Designing an antibody against the mitochondrial 10 kDa heat shock protein

The target is the mitochondrial 10 kDa heat shock protein: IKFLPLFDRVLVERFTAETVTKGGIMLPEKSQGKVLQATVVAVGPGSVTQKGEIHPVSVKVGEKVLLPEYGGTKVILDDKDYFLFRDADILGKYVE

The starting antibody Fv, numbered sequentially along each chain: VH: QVQLQQSDAELVKPGASVKISCKASGYTLPFFLMHWVKQKPEQGLEWIGYIAVYNGDTKYNEKFKGKATLTADKSSSTAYMQLNSLTSEDSAVYFCKMFPQRYWGQGTTLTVSS VL: DIVMTQSQKFMSTSLGNRVSVTCKASQNVLAPLAWFQQKPGQSPKTLIYSASKRFSGVPDRFTGSGSGTDFTLTINNVQSEDLAEYFCQQLMMTPETFGGGTKLEIK

Predicted complex (target, then binder):
């Protein structure tokens, strides 16, 4: 089964949280906050304006982004967790 | 299960060009990047660049600009890497690697010999 | 370019032991860090992505840890089939550079 983001939706893979401090102390899972950095893994075609024009999403596959603290929809594909966000809700992307 | 099938080994003369292919099958996401990696004995692995097969966007390691040209055929899910002006320094095994699926192709050995 | 350094080029161990392969980045790469296994004459295979996530089909005796600049691949209960070279790669910034590799020998 394939998954295609519709309109201006963006599918991302969150970075992993650090599970051990630099001193080697294991962090409990509960104290590992939601990771807000992610890599884009799929993009929709964009939104359609009232004039029928397509506004492409602002991010591309492979880019690293900063997510909002809340929102997004979890999507499980092949036992891996992905998250779906609207393009407009993504806070920014890391540039080189 | 994702599989990447690369074209056969090549033996070519210096100054020639070669085009290596990598065909993707069995993946679950329609959008993917195809990365290319060079491996010489004793020198490890070098990232060449990628192409977004869906739309043709490319990114190159500056070291390989002018040497490598990445193209793709979206309808066949195939990526291509053309290597130009070949020298003995281009003799290596070249791999494709897929993102976000993270599978590697079997490798294509290029031998540049006078 | 971000330099990835694997300070141990060769390591030797016995069956059943634990080994740790280290990888150090010249600057912060956050979490996009992968580990690959390459057996002689074969293509690399993905073991770990995002620093600590095991790839599909990878035994749980392989674990990844670290973030930022210091990363470790730990192989518990080493098996004979673990004879291979191990590479790290940072995927945070282009060019997506690799470590120099660590060859593991099994006595």
């Amino acid at each position: 089964i394939k998954f295609l983001p519709l309109f201006d939706r963006v599918l991302v893979e969150r970075f992993t949280a650090e599970t051990v401090t630099k001193g080697g102390i294991m962090l409990p899972e509960k104290s590992q906050g939601k990771v807000l950095q992610a890599t884009v893994v799929a993009v929709g075609p964009g939104s359609v304006t009232q004039k029928g024009e397509i506004h492409p999403v602002s991010v591309k596959v492979g880019e690293k982004v900063l997510l909002p603290e809340y929102g997004g929809t979890k999507v499980i594909l092949d036992d891996k967790d992905y998250f779906l966000f609207r393009d407009a809700d993504i806070l920014g992307k890391y540039v080189e | 299960q994702v599989q990447l099938q690369q074209s056969d080994a090549e033996l070519v003369k210096p100054g020639a060009s070669v085009k290596i292919s990598c065909k993707a099958s069995g993946y679950t996401l329609p959008f993917f990047l195809m990365h290319w990696v060079k491996q010489k004995p004793e020198q490890g692995l070098e990232w060449i660049g990628y192409i977004a097969v869906y739309n043709g966007d490319t990114k190159y390691n500056e070291k390989f600009k002018g040497k490598a040209t990445l193209t793709a055929d979206k309808s066949s899910s195939t990526a291509y890497m053309q290597l130009n002006s070949l020298t003995s320094e281009d003799s290596a095994v070249y791999f494709c690697k897929m993102f976000p699926q993270r599978y590697w192709g079997q490798g294509t050995t290029l031998t540049v010999s006078s | 370019d971000i330099v990835m350094t694997q300070s141990q080029k060769f390591m030797s161990t016995s069956l059943g032991n634990r080994v740790s392969v280290t990888c150090k980045a010249s600057q912060n790469v956050l979490a996009p860090l992968a580990w690959f296994q390459q057996k002689p004459g074969q293509s690399p295979k993905t073991l770990i992505y995002s620093a600590s996530k095991r790839f599909s089909g990878v035994p749980d005796r392989f674990t990844g840890s670290g973030s930022g600049t210091d990363f470790t691949l730990t192989i518990n209960n080493v098996q004979s089939e673990d004879l291979a070279e191990y590479f790290c790669q940072q995927l945070m910034m282009t060019p997506e550079t690799f470590g120099g590799g660590t060859k593991l020998e099994i006595k």

Nothing here is measured in a laboratory; every structure and every change in binding is a computed prediction.

Is there any binding benefit from heavy Leu29Lys + light Ala31Lys + light Ser52Leu? None; the set is a large predicted liability. Heavy Leu29 originally grazes the target's Phe3, Leu11, Val41 and Leu77, light Ala31 rests on its Phe15, and light Ser52 brushes its Thr16. The variant has no reliable docking position. Lysine may suit those greasy surroundings poorly, but no single swap can be blamed.

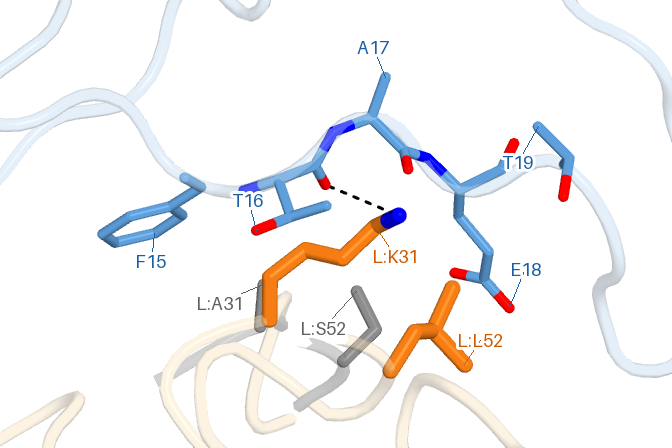
Light Ala31Lys + Ser52Leu near the target's Phe15 and Thr16, with old side chains gray, new ones orange and target residues blue. Only one of the repeated predictions is pictured each time, with dashes for its possible hydrogen bonds; the text goes by what most predictions agree on, which may be fewer bonds.

Could heavy Phe31Val + heavy Arg102His + light Pro32Gln give a tighter hold? No, a much looser one is predicted, with no dependable pose. Heavy Phe31 normally covers the target's Leu4 and Ala42, heavy Arg102 forms a salt bridge with its Glu13, and light Pro32 meets its Phe15. Disturbing two nonpolar contacts and a charge pair together may be too much.

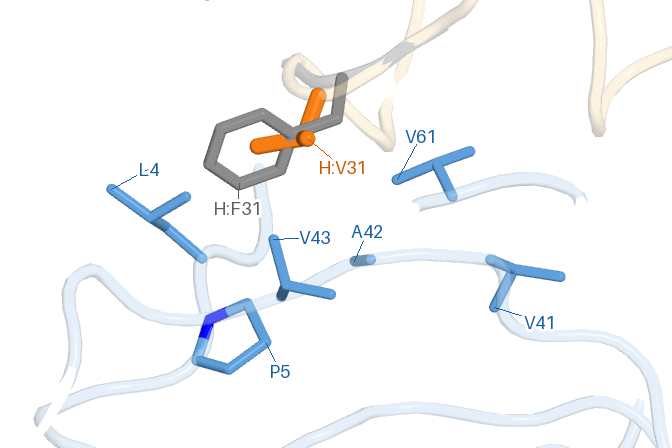
Heavy Phe31Val beside the target's Leu4, Ala42 and Val43.

How does heavy Thr28Asp + heavy Leu33Tyr + heavy Phe99Asn rate for binding? Very harmful, most likely. Heavy Thr28 hydrogen-bonds to the target's Asp78, which an aspartate could repel. Heavy Leu33 and Phe99 share the target's Val61, with Phe99 also covering its Thr39 and Val41. The variant cannot be placed with confidence, and the causes stay entangled.

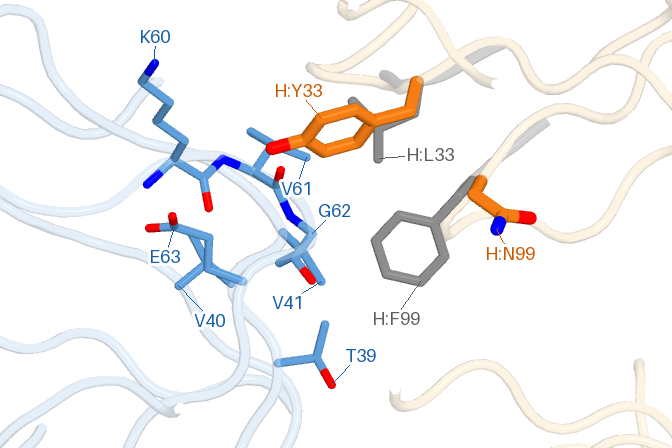
Heavy Leu33Tyr + Phe99Asn, overlaid on the earlier pose, near the target's Thr39, Val41 and Val61.

Would heavy Phe99Tyr alone be a gain or a loss? A large predicted loss. Adding just a hydroxyl to the ring against the target's Thr39, Val41 and Val61 leaves no convincing pose. This largely nonpolar patch probably offers a polar group neither room nor a partner.

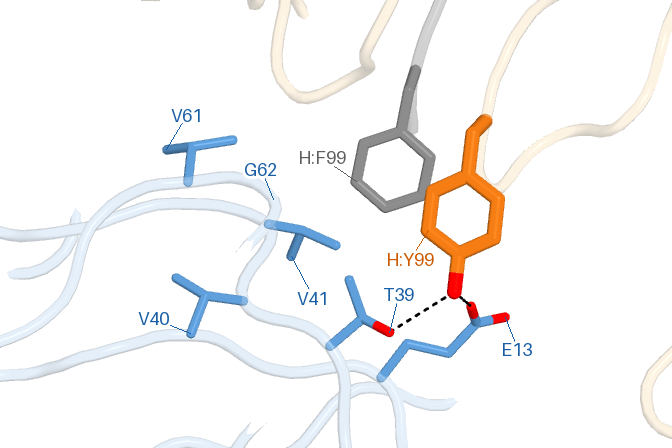
Heavy Phe99Tyr among the target's Thr39, Val41 and Val61.

Is the light Ala31Tyr variant stronger or weaker than the running best? Weaker, by prediction. Alanine touches only the target's Phe15, while tyrosine also reaches its Thr16, Ala17 and Val35. The extra contact does not explain the decline, though bulk may fit awkwardly here.

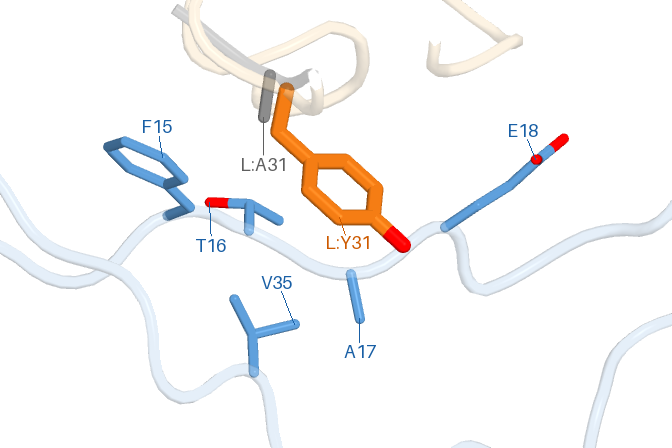
Light Ala31Tyr with the target's Phe15, Thr16, Ala17 and Val35.

Does heavy Phe31Leu bring any binding benefit? Yes, a large predicted one, and it becomes the running best. Leucine keeps the target's Leu4 and Ala42 and adds its Val43. Nearby, heavy Thr28 gains a backbone-to-backbone hydrogen bond with the target's Phe3, heavy Leu29 meets its Tyr82, and heavy Pro30 meets its Lys2. Removing the rigid ring seems to let the whole loop settle closer.

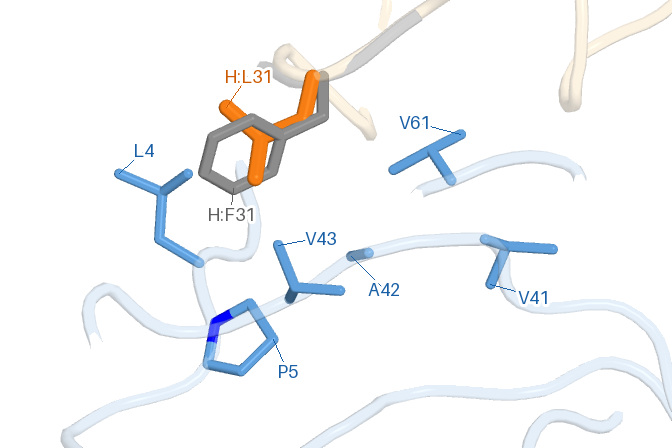
Heavy Phe31Leu beside the target's Leu4, Ala42 and Val43.

Could light Tyr49Phe tighten the hold? No, the modelled hold is looser. This framework tyrosine skims the target's Glu13 and Lys80, whereas phenylalanine skims only Glu13. The hydroxyl probably suits these charged neighbours better than a bare ring does.

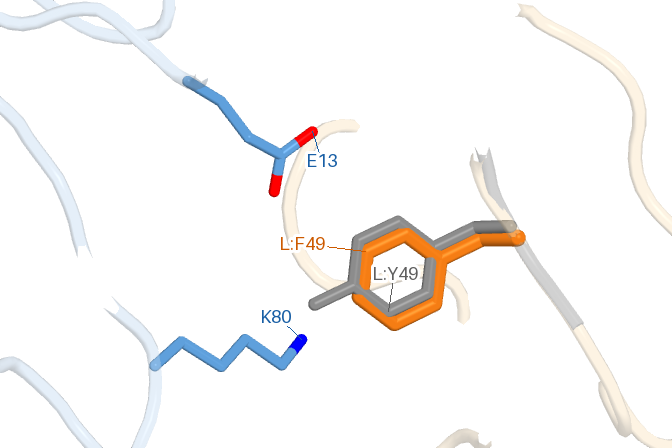
Light Tyr49Phe near the target's Glu13 and Lys80.

How should we rate heavy Lys59Tyr? Very harmful to binding, most likely. The lysine forms a salt bridge with the target's Glu96, which neutral tyrosine cannot replace, and no trustworthy pose remains. That charge pair appears to be an anchor.

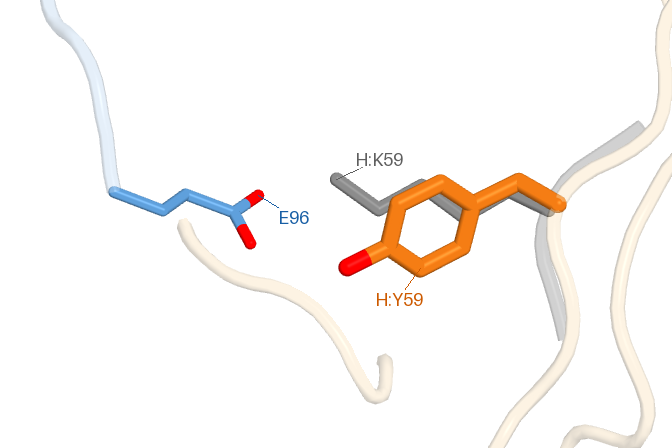
Heavy Lys59Tyr, overlaid on the earlier pose, near the target's Glu96.

Would heavy Thr28Tyr + light Ala31Asn + light Met92Tyr be a gain or a loss? A large loss, as computed. Heavy Thr28 bonds to the target's Phe3 and Asp78, light Ala31 touches its Phe15, and light Met92 lies against its Phe15, Lys64 and Tyr94. With all three enlarged, the docking becomes uncertain; crowding is plausible, but we cannot say where.

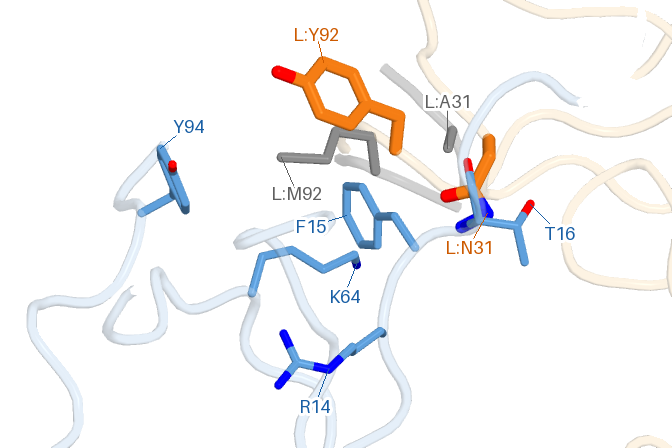
Light Ala31Asn + Met92Tyr near the target's Phe15, Lys64 and Tyr94.

Is light Ala31Gly + light Phe55His + light Leu91Gln stronger or weaker than the running best? Stronger in the prediction, so all three swaps carry forward. Light Gly31 now only grazes the target's Phe15, light His55 still skims its Lys80, and light Gln91 keeps the backbone hydrogen bond to its Lys64. Light Lys53 gains a bond to the backbone of the target's Arg14, while light Ser50 loses one to its Thr16. This suggests a small repositioning, with no swap earning separate credit.

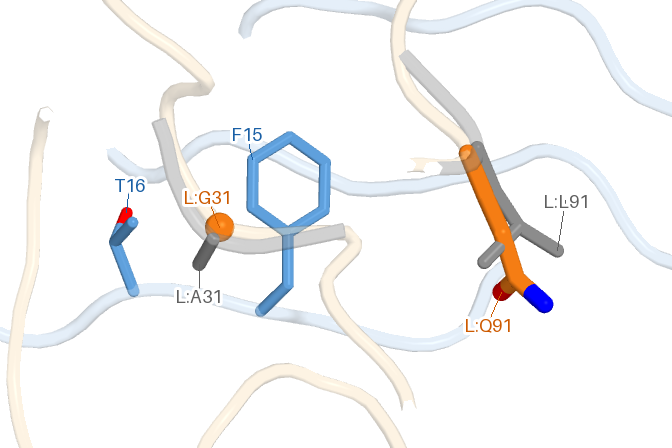
Light Ala31Gly + Leu91Gln, shown with the target's Phe15 and Thr16.

Is there any binding benefit from heavy Leu31Gln? Yes, a predicted benefit, making this the running best. Glutamine still lies against the target's Leu4 and Ala42, and exchanges packing on its Val43 for a hydrogen bond to that residue's backbone. A polar tip with a partner apparently pays here, even though heavy Arg102 now sits near the target's like-charged Lys80.

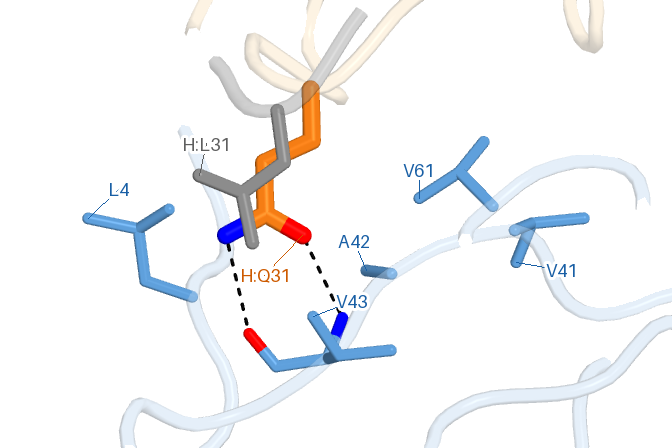
Heavy Leu31Gln beside the target's Leu4, Ala42 and Val43.

Could restoring the original ring with heavy Gln31Phe give a tighter hold? No, a looser one is expected. Phenylalanine covers the target's Leu4, Ala42 and Val43 but cannot make the backbone hydrogen bond, supporting the idea that the amide matters.

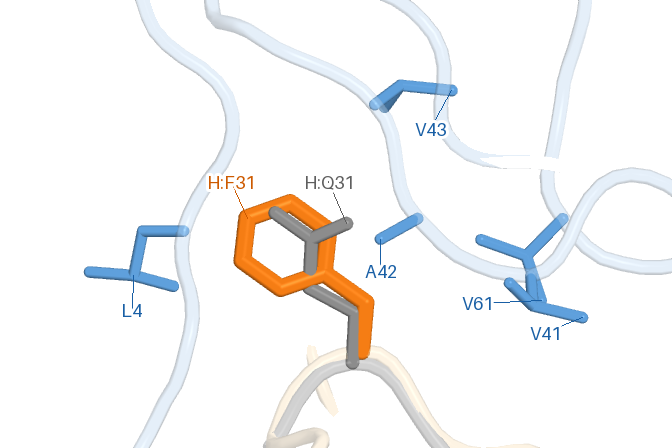
Heavy Gln31Phe beside the target's Leu4, Ala42 and Val43.

How does light Leu30Asn rate for binding? Neutral, most likely, and it is not kept. By now the leucine only brushes the target's Gln37; asparagine brushes that and its Phe15, while light Met92 loses the target's Tyr94. The position seems peripheral enough to accept either side chain.

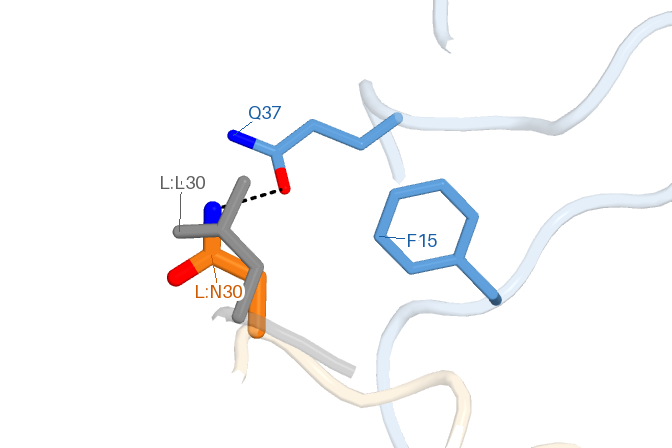
Light Leu30Asn near the target's Phe15 and Gln37.

Would heavy Pro100Ala + light Pro32Val + light Tyr49Val be a gain or a loss? A large predicted loss, with no credible pose. In the running best, heavy Pro100 presses on the target's Val41, light Pro32 on its Phe15 and Lys64, and light Tyr49 on its Glu13. Losing both prolines may also loosen the loops, though the effects cannot be separated.

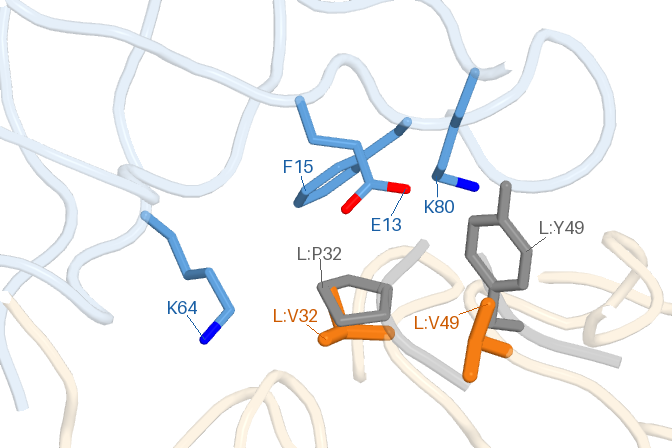
Light Pro32Val + Tyr49Val near the target's Glu13, Phe15, Lys64 and Lys80.

Is the heavy Leu33Phe variant stronger or weaker than the running best? Much weaker, as modelled. The ring keeps the target's Val61 and adds its Gly62, while heavy Gln31 picks up Val61 and light Leu30 reaches the target's Tyr94. However, heavy Asp57 loses its salt bridge to the target's Lys60. The added bulk may shift the interface enough to break that pair.

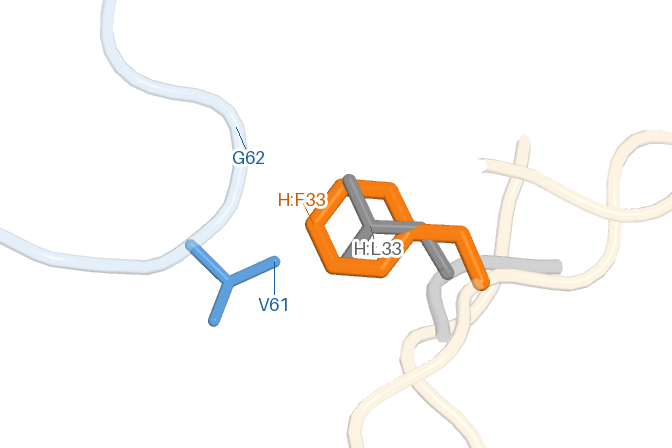
Heavy Leu33Phe against the target's Val61 and Gly62.

Does heavy Thr28Arg offer any binding benefit? None; it is a predicted liability. The backbone bond to the target's Phe3 and the packing on its Asp78 survive, and the hydrogen bond to Asp78 becomes a salt bridge. These contacts do not explain the loss, although a long, flexible arginine may be costly to hold in place.

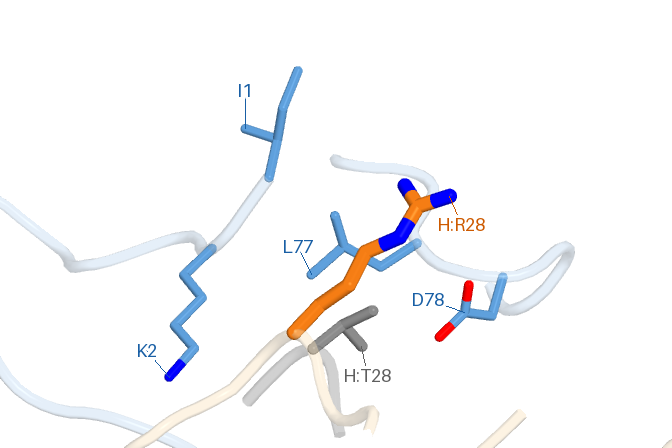
Heavy Thr28Arg near the target's Lys2, Leu77 and Asp78.

Could heavy Arg102Lys tighten the hold? No, the predicted hold stays similar, and arginine remains. Lysine keeps the salt bridge to the target's Glu13 and avoids the close approach to its Lys80. Either positive side chain seems to serve.

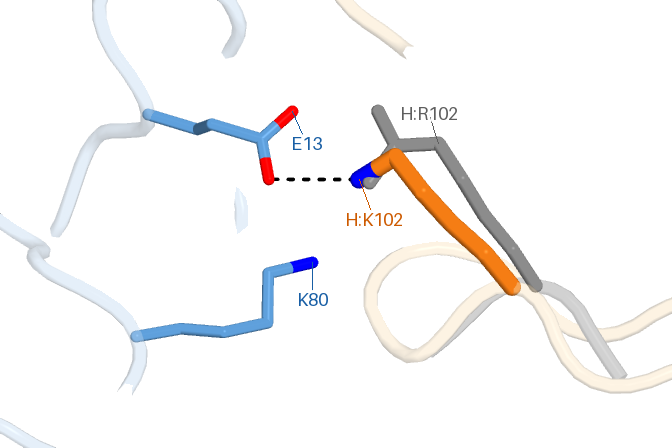
Heavy Arg102Lys with the target's Glu13 and Lys80.

The best design overall carries heavy Phe31Gln + light Ala31Gly + light Phe55His + light Leu91Gln. It has a confidently modelled interface and is predicted to bind far better than the start: VH: QVQLQQSDAELVKPGASVKISCKASGYTLPQFLMHWVKQKPEQGLEWIGYIAVYNGDTKYNEKFKGKATLTADKSSSTAYMQLNSLTSEDSAVYFCKMFPQRYWGQGTTLTVSS VL: DIVMTQSQKFMSTSLGNRVSVTCKASQNVLGPLAWFQQKPGQSPKTLIYSASKRHSGVPDRFTGSGSGTDFTLTINNVQSEDLAEYFCQQQMMTPETFGGGTKLEIK

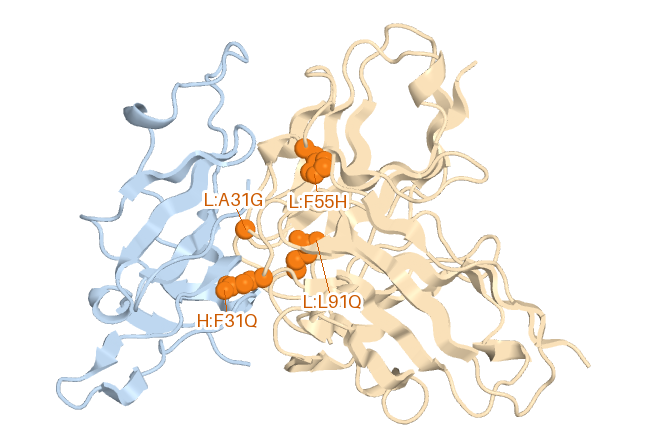
The final complex, with the target pale blue, the binder pale orange and the side chains changed from the start as orange spheres.

So what does this target want? The predictions favor nonpolar side chains of the right size over its Thr39, Val41 and Val61: phenylalanine at heavy 99 and leucine at heavy 33, with heavy Pro100 alongside. At heavy 31 they favor a flexible side chain, best of all glutamine, which covers the target's Leu4 and Ala42 and bonds to its Val43 backbone. Compact heavy Thr28 suits the target's Asp78.

They also favor keeping the charge pairs: heavy Lys59 with the target's Glu96, heavy Asp57 with its Lys60, and arginine or lysine at heavy 102 with its Glu13. On the light chain, they favor tyrosine at 49 and a small residue at 31. Light Pro32, Gln91, Met92 and Thr94 complete the contact along the target's Phe15, Lys64, Tyr94 and Glu96, though none is tested alone.

The predictions disfavor a hydroxyl on the ring at heavy 99, losing the charge at heavy 59, arginine at heavy 28, and aromatic bulk at heavy 31, heavy 33 or light 31, even when it touches more of the target.